A tryptophan sits on a helix amid a crowd of charged side chains, one of the few broad aromatic surfaces this target offers a partner. The target is a HEAT repeat protein from the PVC group of bacteria, and the sequence shown may be only one domain of it. The binder is a 66-residue miniprotein.

Target sequence: MPERKSVTAAELMAELEADPEWVARREAKERESEEHRKVCAADQLGLVREIRDAGYDVDSVWDLVNNSPHPVLERRFLGEYPDAYPILVQHLSVPHRKEIREGLIRALTVKDGGPEVESTLLECFYAETDEKMRWVIANALRTAMPYHRRKKHPEIKAALNP
Starting binder sequence: MRAEVDPGERFDRSRLREVLEILREALDSNNLDELARKLRGYTPEEIDAVIAVERARMGPRYFLRR

Folding the sequences together gives this model.
Amino acid sequence: MPERKSVTAAELMAELEADPEWVARREAKERESEEHRKVCAADQLGLVREIRDAGYDVDSVWDLVNNSPHPVLERRFLGEYPDAYPILVQHLSVPHRKEIREGLIRALTVKDGGPEVESTLLECFYAETDEKMRWVIANALRTAMPYHRRKKHPEIKAALNP
Amino acid sequence: MRAEVDPGERFDRSRLREVLEILREALDSNNLDELARKLRGYTPEEIDAVIAVERARMGPRYFLRR
């Protein structure tokens, strides 16, 4: 029997929802994601409060990350957040889950952070042992550290191209 | 932009399924840059159509793992 080659998104979803194995797997993933989201929300509660007190209406540090308008993804928060930079820097010294630390680093991937952001990210880079997190910090330094200083640290370029 | 989604528009079934799988994987990776890279091979129309039906089912938290 030939399978239909052309569908609407609604037709595809109805087909998948009629498959009990697909539904069970999706529901398990949703439960896992919701539990993880709760754990991350608790971890960053104080951080989010500080960011909101600085004037930025967010639910998560990740709402600052890549927060320009997107044709597909709906952004919770749009715009620049320079008064949050000292808060984000301070929280790199606070114990946080890996997911929240990654969000902090990605939110500090900015050109206008100045020497405090640059020096903090550089310290984080040399202290970090996890390969994925080193890539995230190296990527942030590509934006936050001008090339003439960054070129003096060949380890940064190496972390981007492992 | 969501007002531009045509719910009756038809797509190749396997491409649309692939977009769906990539979007679901974003929940596991916590990595929007990887999501963007994987979606480069698909049209905005394919992506928008899948997101529209997923948001209707999952709510606004579909991409919020963190």

The tryptophan is W62 of the target. Around it lie basic residues such as R26, K29 and R106, acidic ones such as E11, E15 and E17, and nonpolar patches at V7, A9, L12, M13, V72 and L73. In the starting model, the binder's R66 covers W62, its R10 and R13 pair with target E11 and E15, and its I47 and I51 rest on target V72. All the structures are modelled, and every verdict on binding is a prediction drawn from how the modelled interface scores, not a measurement. Each design below is compared with the baseline, the best design so far. Its changes are kept only if it is predicted to bind better, and are otherwise dropped.

Adding L27V to the binder should make binding no different, by prediction. Position 27 is in helix 1, and neither the leucine nor the valine has a steady contact with the target. The change trims one nonpolar side chain to a slightly smaller one, so there is little at the interface for it to disturb.

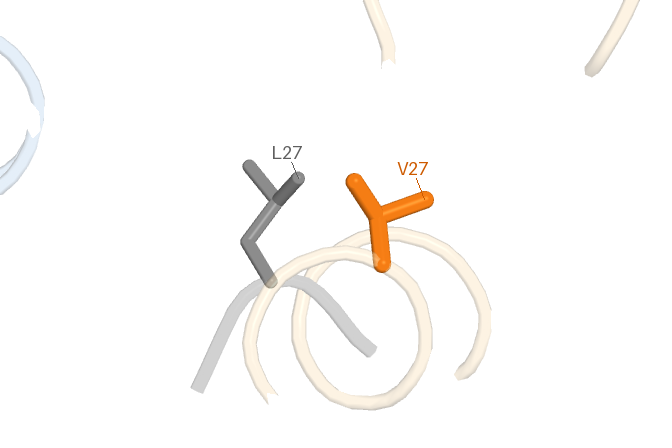
Close-up of L27V, with the old side chain in gray and the new one in orange; no target residue, which would be blue, is close enough to be drawn. The close-ups each come from a single predicted structure, whose polar contacts are dashed; the text goes by what most predictions agree on, which may be fewer bonds.

Binding to the target under S29Q is predicted to be preserved. This loop residue follows helix 1, and neither serine nor the longer glutamine finds a steady partner on the target. Both are polar and uncharged, which probably suits a site that faces away from the contact.

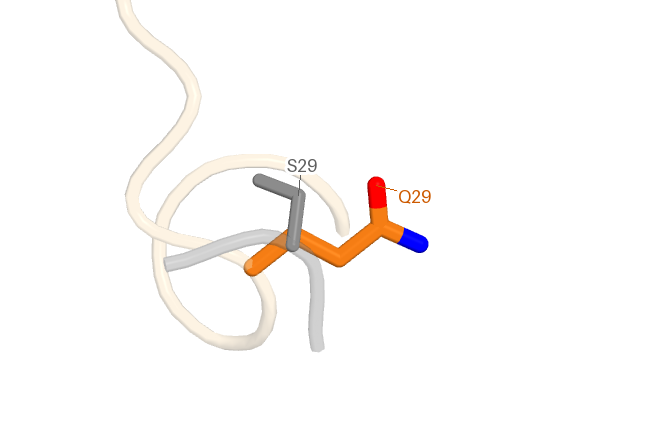
Close-up of S29Q, where no target residue is close enough to be drawn.

L20S is predicted to leave the hold of the binder on the target looser than the baseline's. L20, in helix 1, lies against target M13. The model gives no reliable position for S20, so its new contacts are unknown. Serine is smaller and polar, and likely a poor substitute for leucine beside a nonpolar methionine.

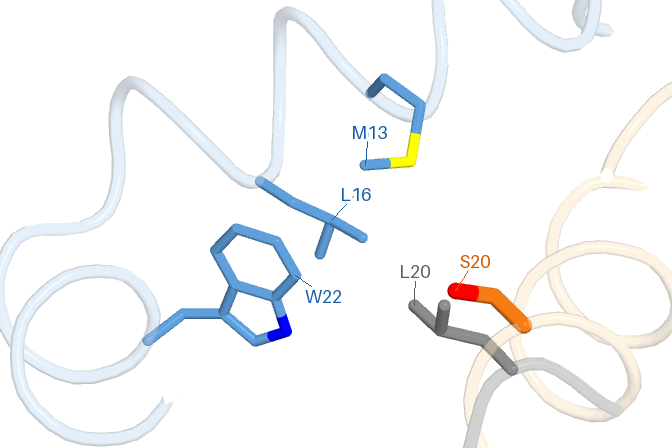
Close-up of L20S with target residues M13, L16 and W22.

Following R55W, binding to the target is predicted to be reduced. R55, in helix 3, forms a salt bridge with target E74, and its side chain hydrogen-bonds to the backbone of target V72. W55 cannot be placed with confidence. Tryptophan carries no positive charge, so the pairing with E74 cannot survive, which may account for the loss.

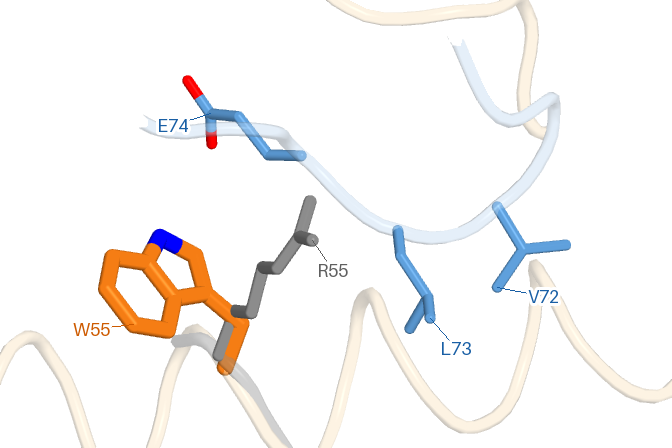
Close-up of R55W, the variant laid onto the earlier design's pose, with target residues V72, L73 and E74.

Adding D33V to the binder should make binding tighter, by prediction. D33, at helix 2, has a salt bridge with target R106. V33 gives that up for light contact with target V65, N66 and R106. Nearby, the backbone of N30 gains a hydrogen bond to target N66, and N31 settles on W62 while R66 leaves it. A nonpolar side chain probably suits the neighborhood of V65 better than an acid does. The baseline now carries V33.

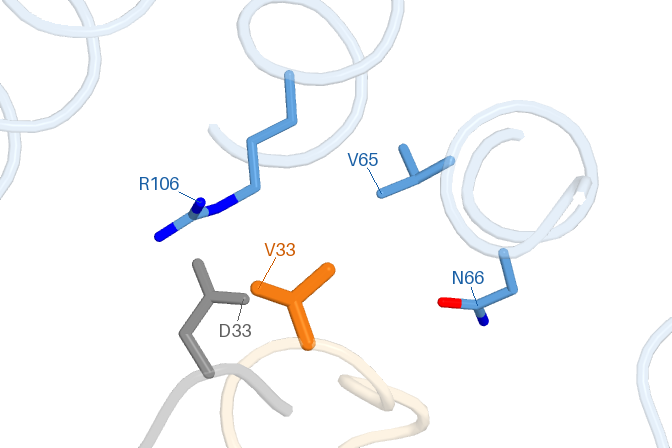
Close-up of D33V with target residues V65, N66 and R106.

Binding to the target under R10K + F63M is predicted to be preserved. R10, in the loop before helix 1, has a salt bridge with target E11 and a hydrogen bond to the backbone of target S6. K10 shows neither, but lies along target S6, V7 and T8. Near the other end of the binder, F63 only grazes target E74, whereas M63 reaches target L73. Gains and losses may offset each other, but the pair cannot be separated.

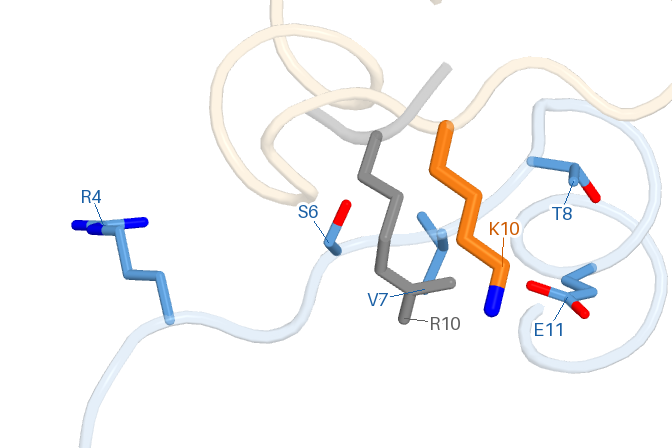
Close-up of R10K with target residues R4, S6, V7, T8 and E11.

E54R is predicted to leave the hold of the binder on the target looser than the baseline's. Either side chain, in helix 3, has only faint contact with target M13. Yet the whole pose shifts: the binder's R13 pulls away from target E3 and R4, and N31 leaves W62. The change reverses a charge, which may upset the fit, but the contacts at position 54 do not show how.

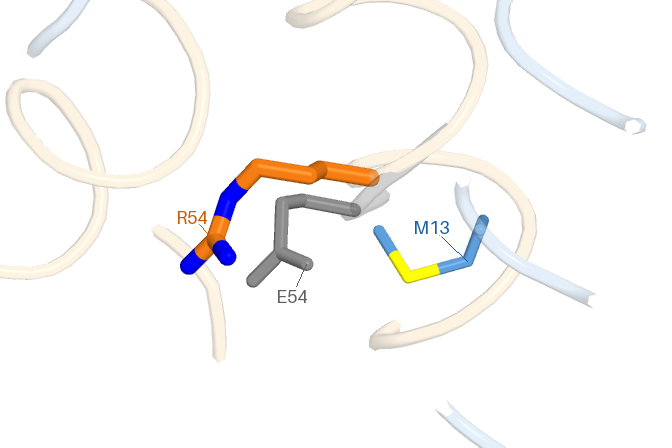
Close-up of E54R with target residue M13.

Following R10M, binding to the target is predicted to be reduced. M10 still lies against target S6 and V7, but the salt bridge with E11 and the hydrogen bond to the backbone of S6 are gone. Elsewhere, R13 loses target L12, while N30 and L32 lose contacts with target N66. Missing charge is not a sufficient explanation, since K10 loses the same two bonds at no predicted cost, though alongside F63M.

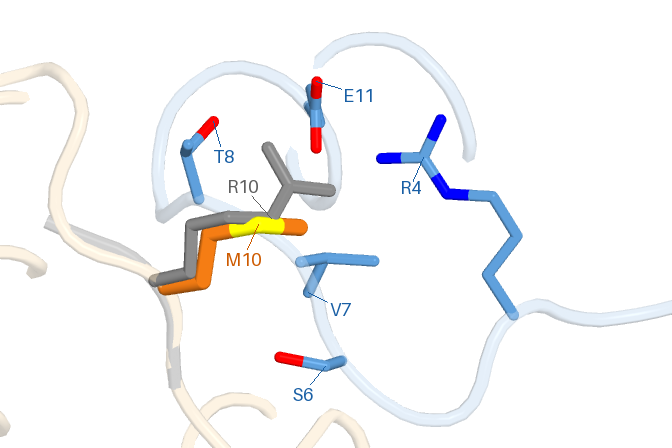
Close-up of R10M, the old binder laid onto the new pose, with target residues R4, S6, V7, T8 and E11.

Adding R13N + R57Y to the binder should make binding far weaker, by prediction. R13, in helix 1, has salt bridges with target E3 and E15, a backbone-to-backbone hydrogen bond with K5, and broad contact reaching V7 and L12. R57, in helix 3, pairs with target E17 and touches M13. Neither replacement has a reliable position. Both remove a positive charge that faces acidic residues, a likely cost, but the shares of the two changes are unknown.

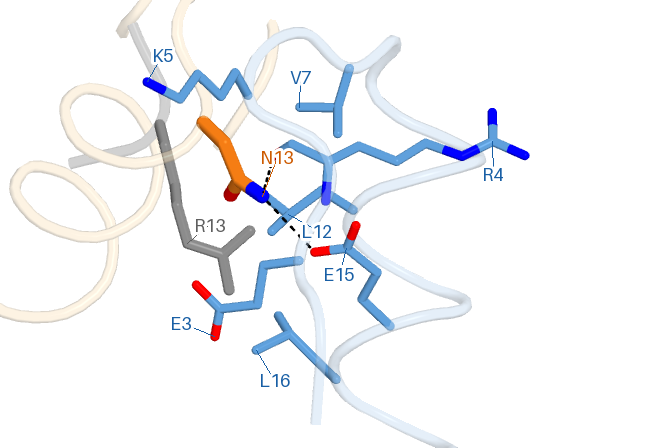
Close-up of R13N with target residues E3, R4, K5, V7, L12, E15 and L16.

Binding to the target under R13I + R17F is predicted to be badly impaired. Here too position 13 loses its charge, and with it any means of pairing with target E3 and E15. R17, one turn along helix 1, sits near target R25, a like charge that offers it no obvious benefit. Neither new side chain is placed confidently. The loss at position 13 is the likelier reason, though the pair leaves F17 open to blame as well.

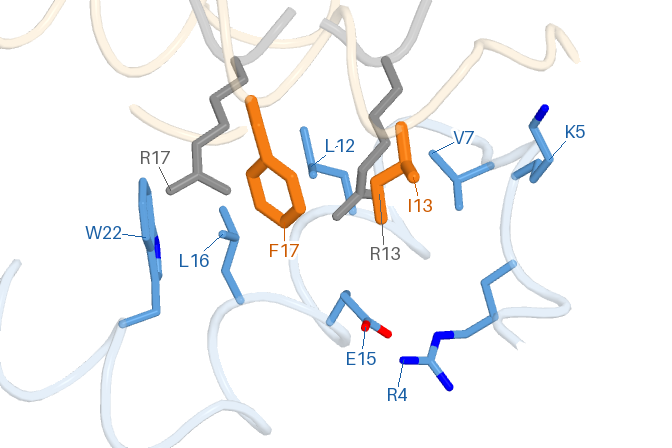
Close-up of R13I and R17F with target residues R4, K5, V7, L12, E15, L16 and W22.

R65K is predicted to leave the hold of the binder on the target as it was. R65, in the loop at the binder's end, only brushes target E74, and K65 has no steady contact. The change keeps the positive charge and gives up very little, which fits the even result.

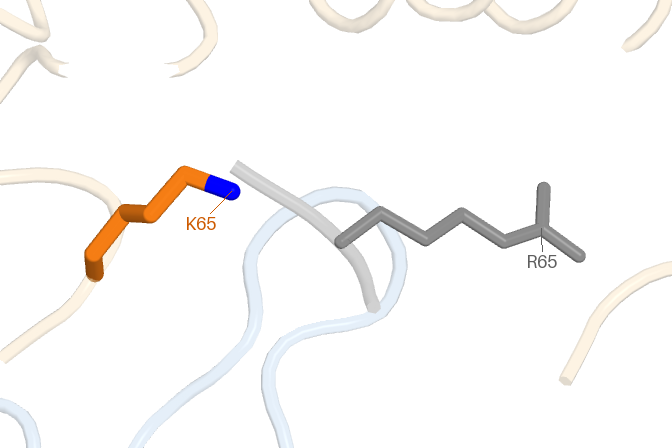
Close-up of R65K, the old binder laid onto the new pose, with no target residue close enough to be drawn.

Following D12P, binding to the target is predicted to be greatly enhanced. D12 lies in the loop just before helix 1, in faint contact with target K5; P12 touches K5 and S6 just as lightly. Around it, R10 now rests on target S6, L16 reaches target V7, and D28 forms a salt bridge with target R26, while R13 loses its contacts with target E3 and R4. Charge would favor the acid beside K5, so the direct contacts do not explain so large a gain. The baseline now carries P12 as well as V33.

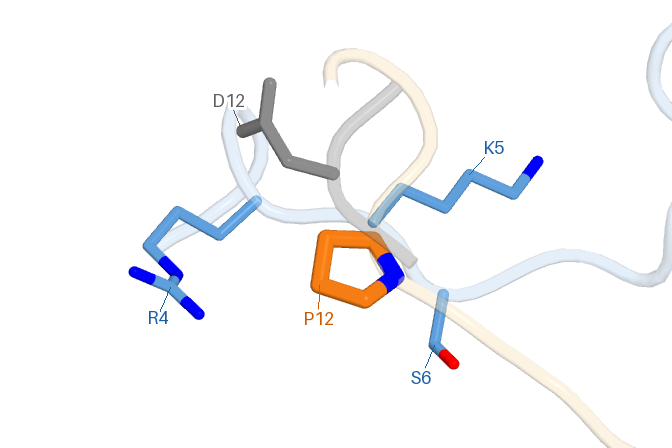
Close-up of D12P with target residues R4, K5 and S6.

Adding L35T + Y62D to the binder should make binding far weaker, by prediction. L35, in helix 2, covers target H70 and L73; T35 has no steady contact with either. Position 62, in the loop after helix 3, touches nothing steadily before or after. Losing nonpolar surface against L73 is the likelier cause, but D62 is not cleared by a test of its own.

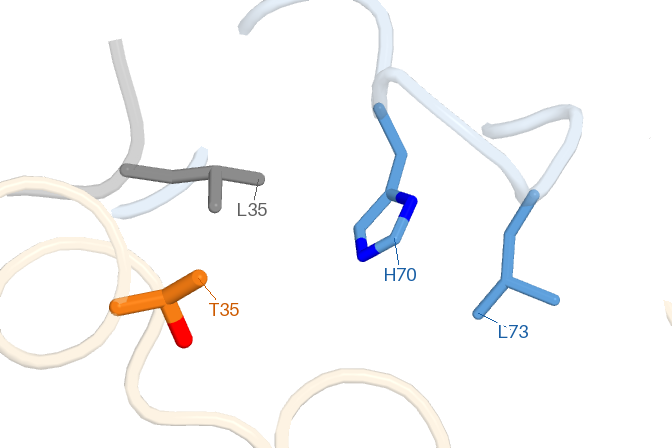
Close-up of L35T with target residues H70 and L73.

Binding to the target under L16A + V53I is predicted to be severely impaired. L16, in helix 1, lies on target V7 and A9, and V53, in helix 3, on target A9 and M13. Neither new side chain is placed with confidence. Alanine is probably too small to cover what leucine covers, while isoleucine is larger than valine; either misfit could matter, and the pair does not say which.

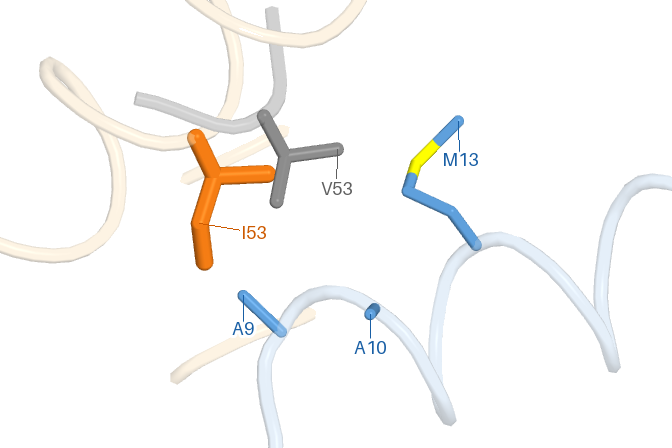
Close-up of V53I, the variant laid onto the earlier design's pose, with target residues A9, A10 and M13.

R24I + N30P is predicted to leave the hold of the binder on the target much tighter than the baseline's. R24, in helix 1, lies along target R26 despite their like charges; I24 keeps that contact without the charge. In the loop, P30 retains the backbone hydrogen bond to target N66 and adds contact with W62. L27 gains target K29 and a backbone hydrogen bond to R37, and D28 moves its salt bridge from R26 to K29. Relief of like charge and added nonpolar cover on W62 may both help, in unknown proportion. Both changes join the baseline.

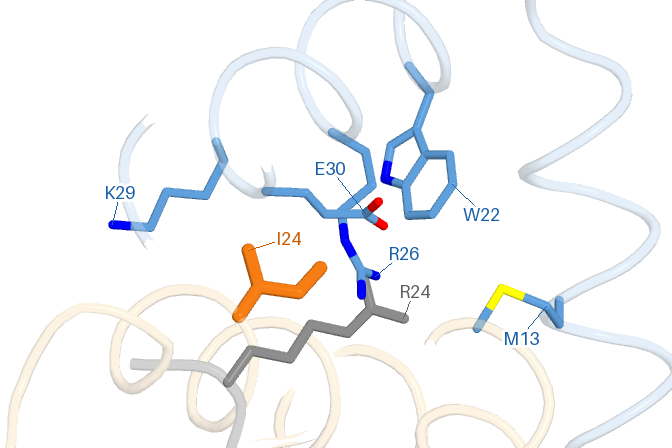
Close-up of R24I with target residues M13, W22, R26, K29 and E30.

Following R13K, binding to the target is predicted to be unaltered. K13 keeps the salt bridges with target E3 and E15, the backbone-to-backbone hydrogen bond with K5, and contact with V7 and L12. It also keeps the positive charge, which is probably what these acidic partners chiefly require.

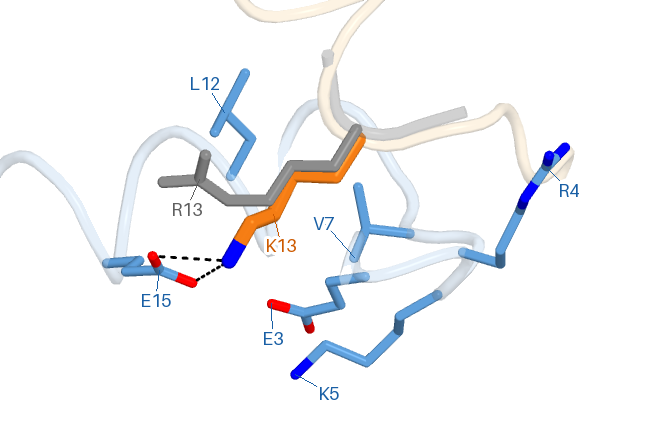
Close-up of R13K with target residues E3, R4, K5, V7, L12 and E15.

Adding R10I to the binder should make binding no different, by prediction. The salt bridge with target E11 and the hydrogen bond to the backbone of S6 disappear, and I10 lies against target S6, V7 and T8 instead. Nonpolar contact with V7 may make up for the lost polar bonds, but M10 also touches V7 and fared worse against an earlier baseline, so the contacts leave that difference unexplained.

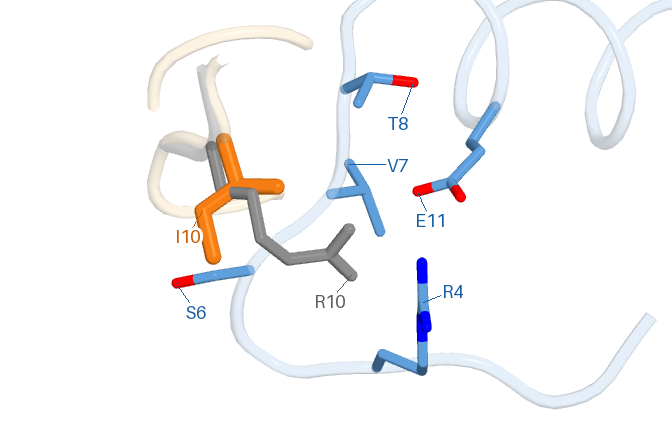
Close-up of R10I with target residues R4, S6, V7, T8 and E11.

Binding to the target under L32Y is predicted to be impaired. L32, in helix 2, touches target N66 and hydrogen-bonds to it through its backbone. Y32 still touches N66 and adds R75, but that hydrogen bond is gone. N31 gains a hydrogen bond to target E102, while L27, L39 and P44 lose target K29, L73 and V72 respectively. Tyrosine's bulk may be what pushes these neighbors off.

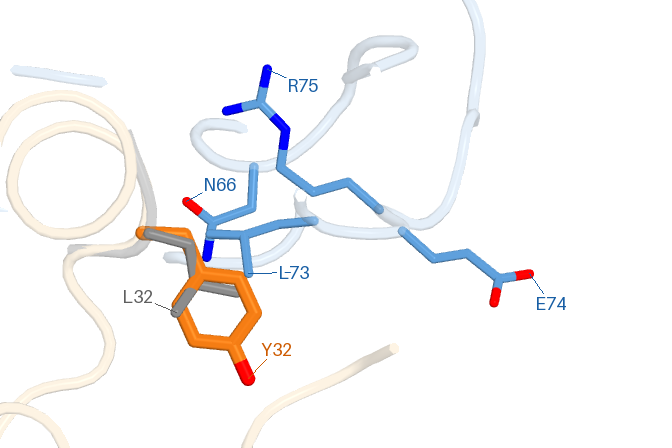
Close-up of L32Y with target residues N66, L73, E74 and R75.

D28E + N31Y is predicted to leave the hold of the binder on the target far looser than the baseline's. D28 has a salt bridge with target K29; E28 has only a hydrogen bond to target S33. N31 rests on W62, whereas Y31 lies against target E102. R10 gains a hydrogen bond to S6, but L16 loses V7, and L27 loses K29 and R37. The larger side chains may fit this tight loop poorly, though neither change is tested alone.

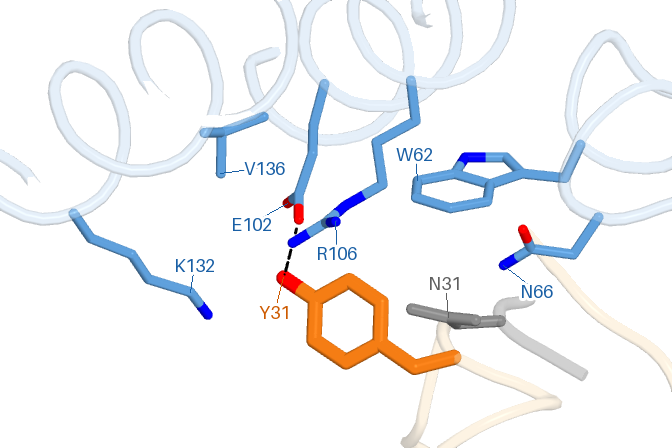
Close-up of N31Y with target residues W62, N66, E102, R106, K132 and V136.

The best design is therefore the starting binder with D12P, R24I, N30P and D33V, predicted to bind far better than the start.

Final binder sequence: MRAEVDPGERFPRSRLREVLEILIEALDSPNLVELARKLRGYTPEEIDAVIAVERARMGPRYFLRR

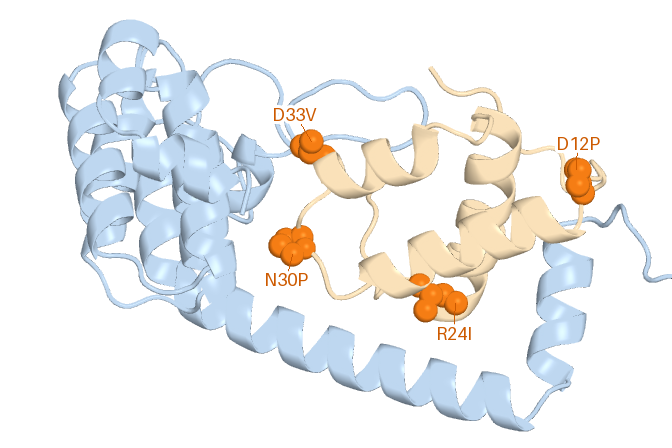
The whole final complex, with the target in pale blue, the binder in pale orange, and the side chains that differ from the start as orange spheres.

What the predictions favor is a nonpolar core ringed by well-placed charge. Along helix 1, position 13 wants a positive charge for target E3 and E15: lysine serves as well as arginine, while both uncharged replacements appear in much weaker pairs. L20 should stay nonpolar against M13. L16 and V53 are best left alone, as are L35 against L73 and the compact L32 beside N66. In the loop between helices 1 and 2, P30 and N31 cover W62 while D28 pairs with K29, and V33 suits V65 better than an acid does. P12 is strongly favored for reasons the contacts do not reveal.

Position 10 is more forgiving, accepting lysine or isoleucine but not methionine. In helix 3, the predictions favor keeping R57 for target E17 and E30, though its replacement was only tried in a pair, and E54, which pairs with R26 in the final model. R55 is also worth keeping, although its early contacts are absent from that model. The things to avoid are a polar residue at 20, tryptophan at 55, positive charge at 54 and extra bulk at 32.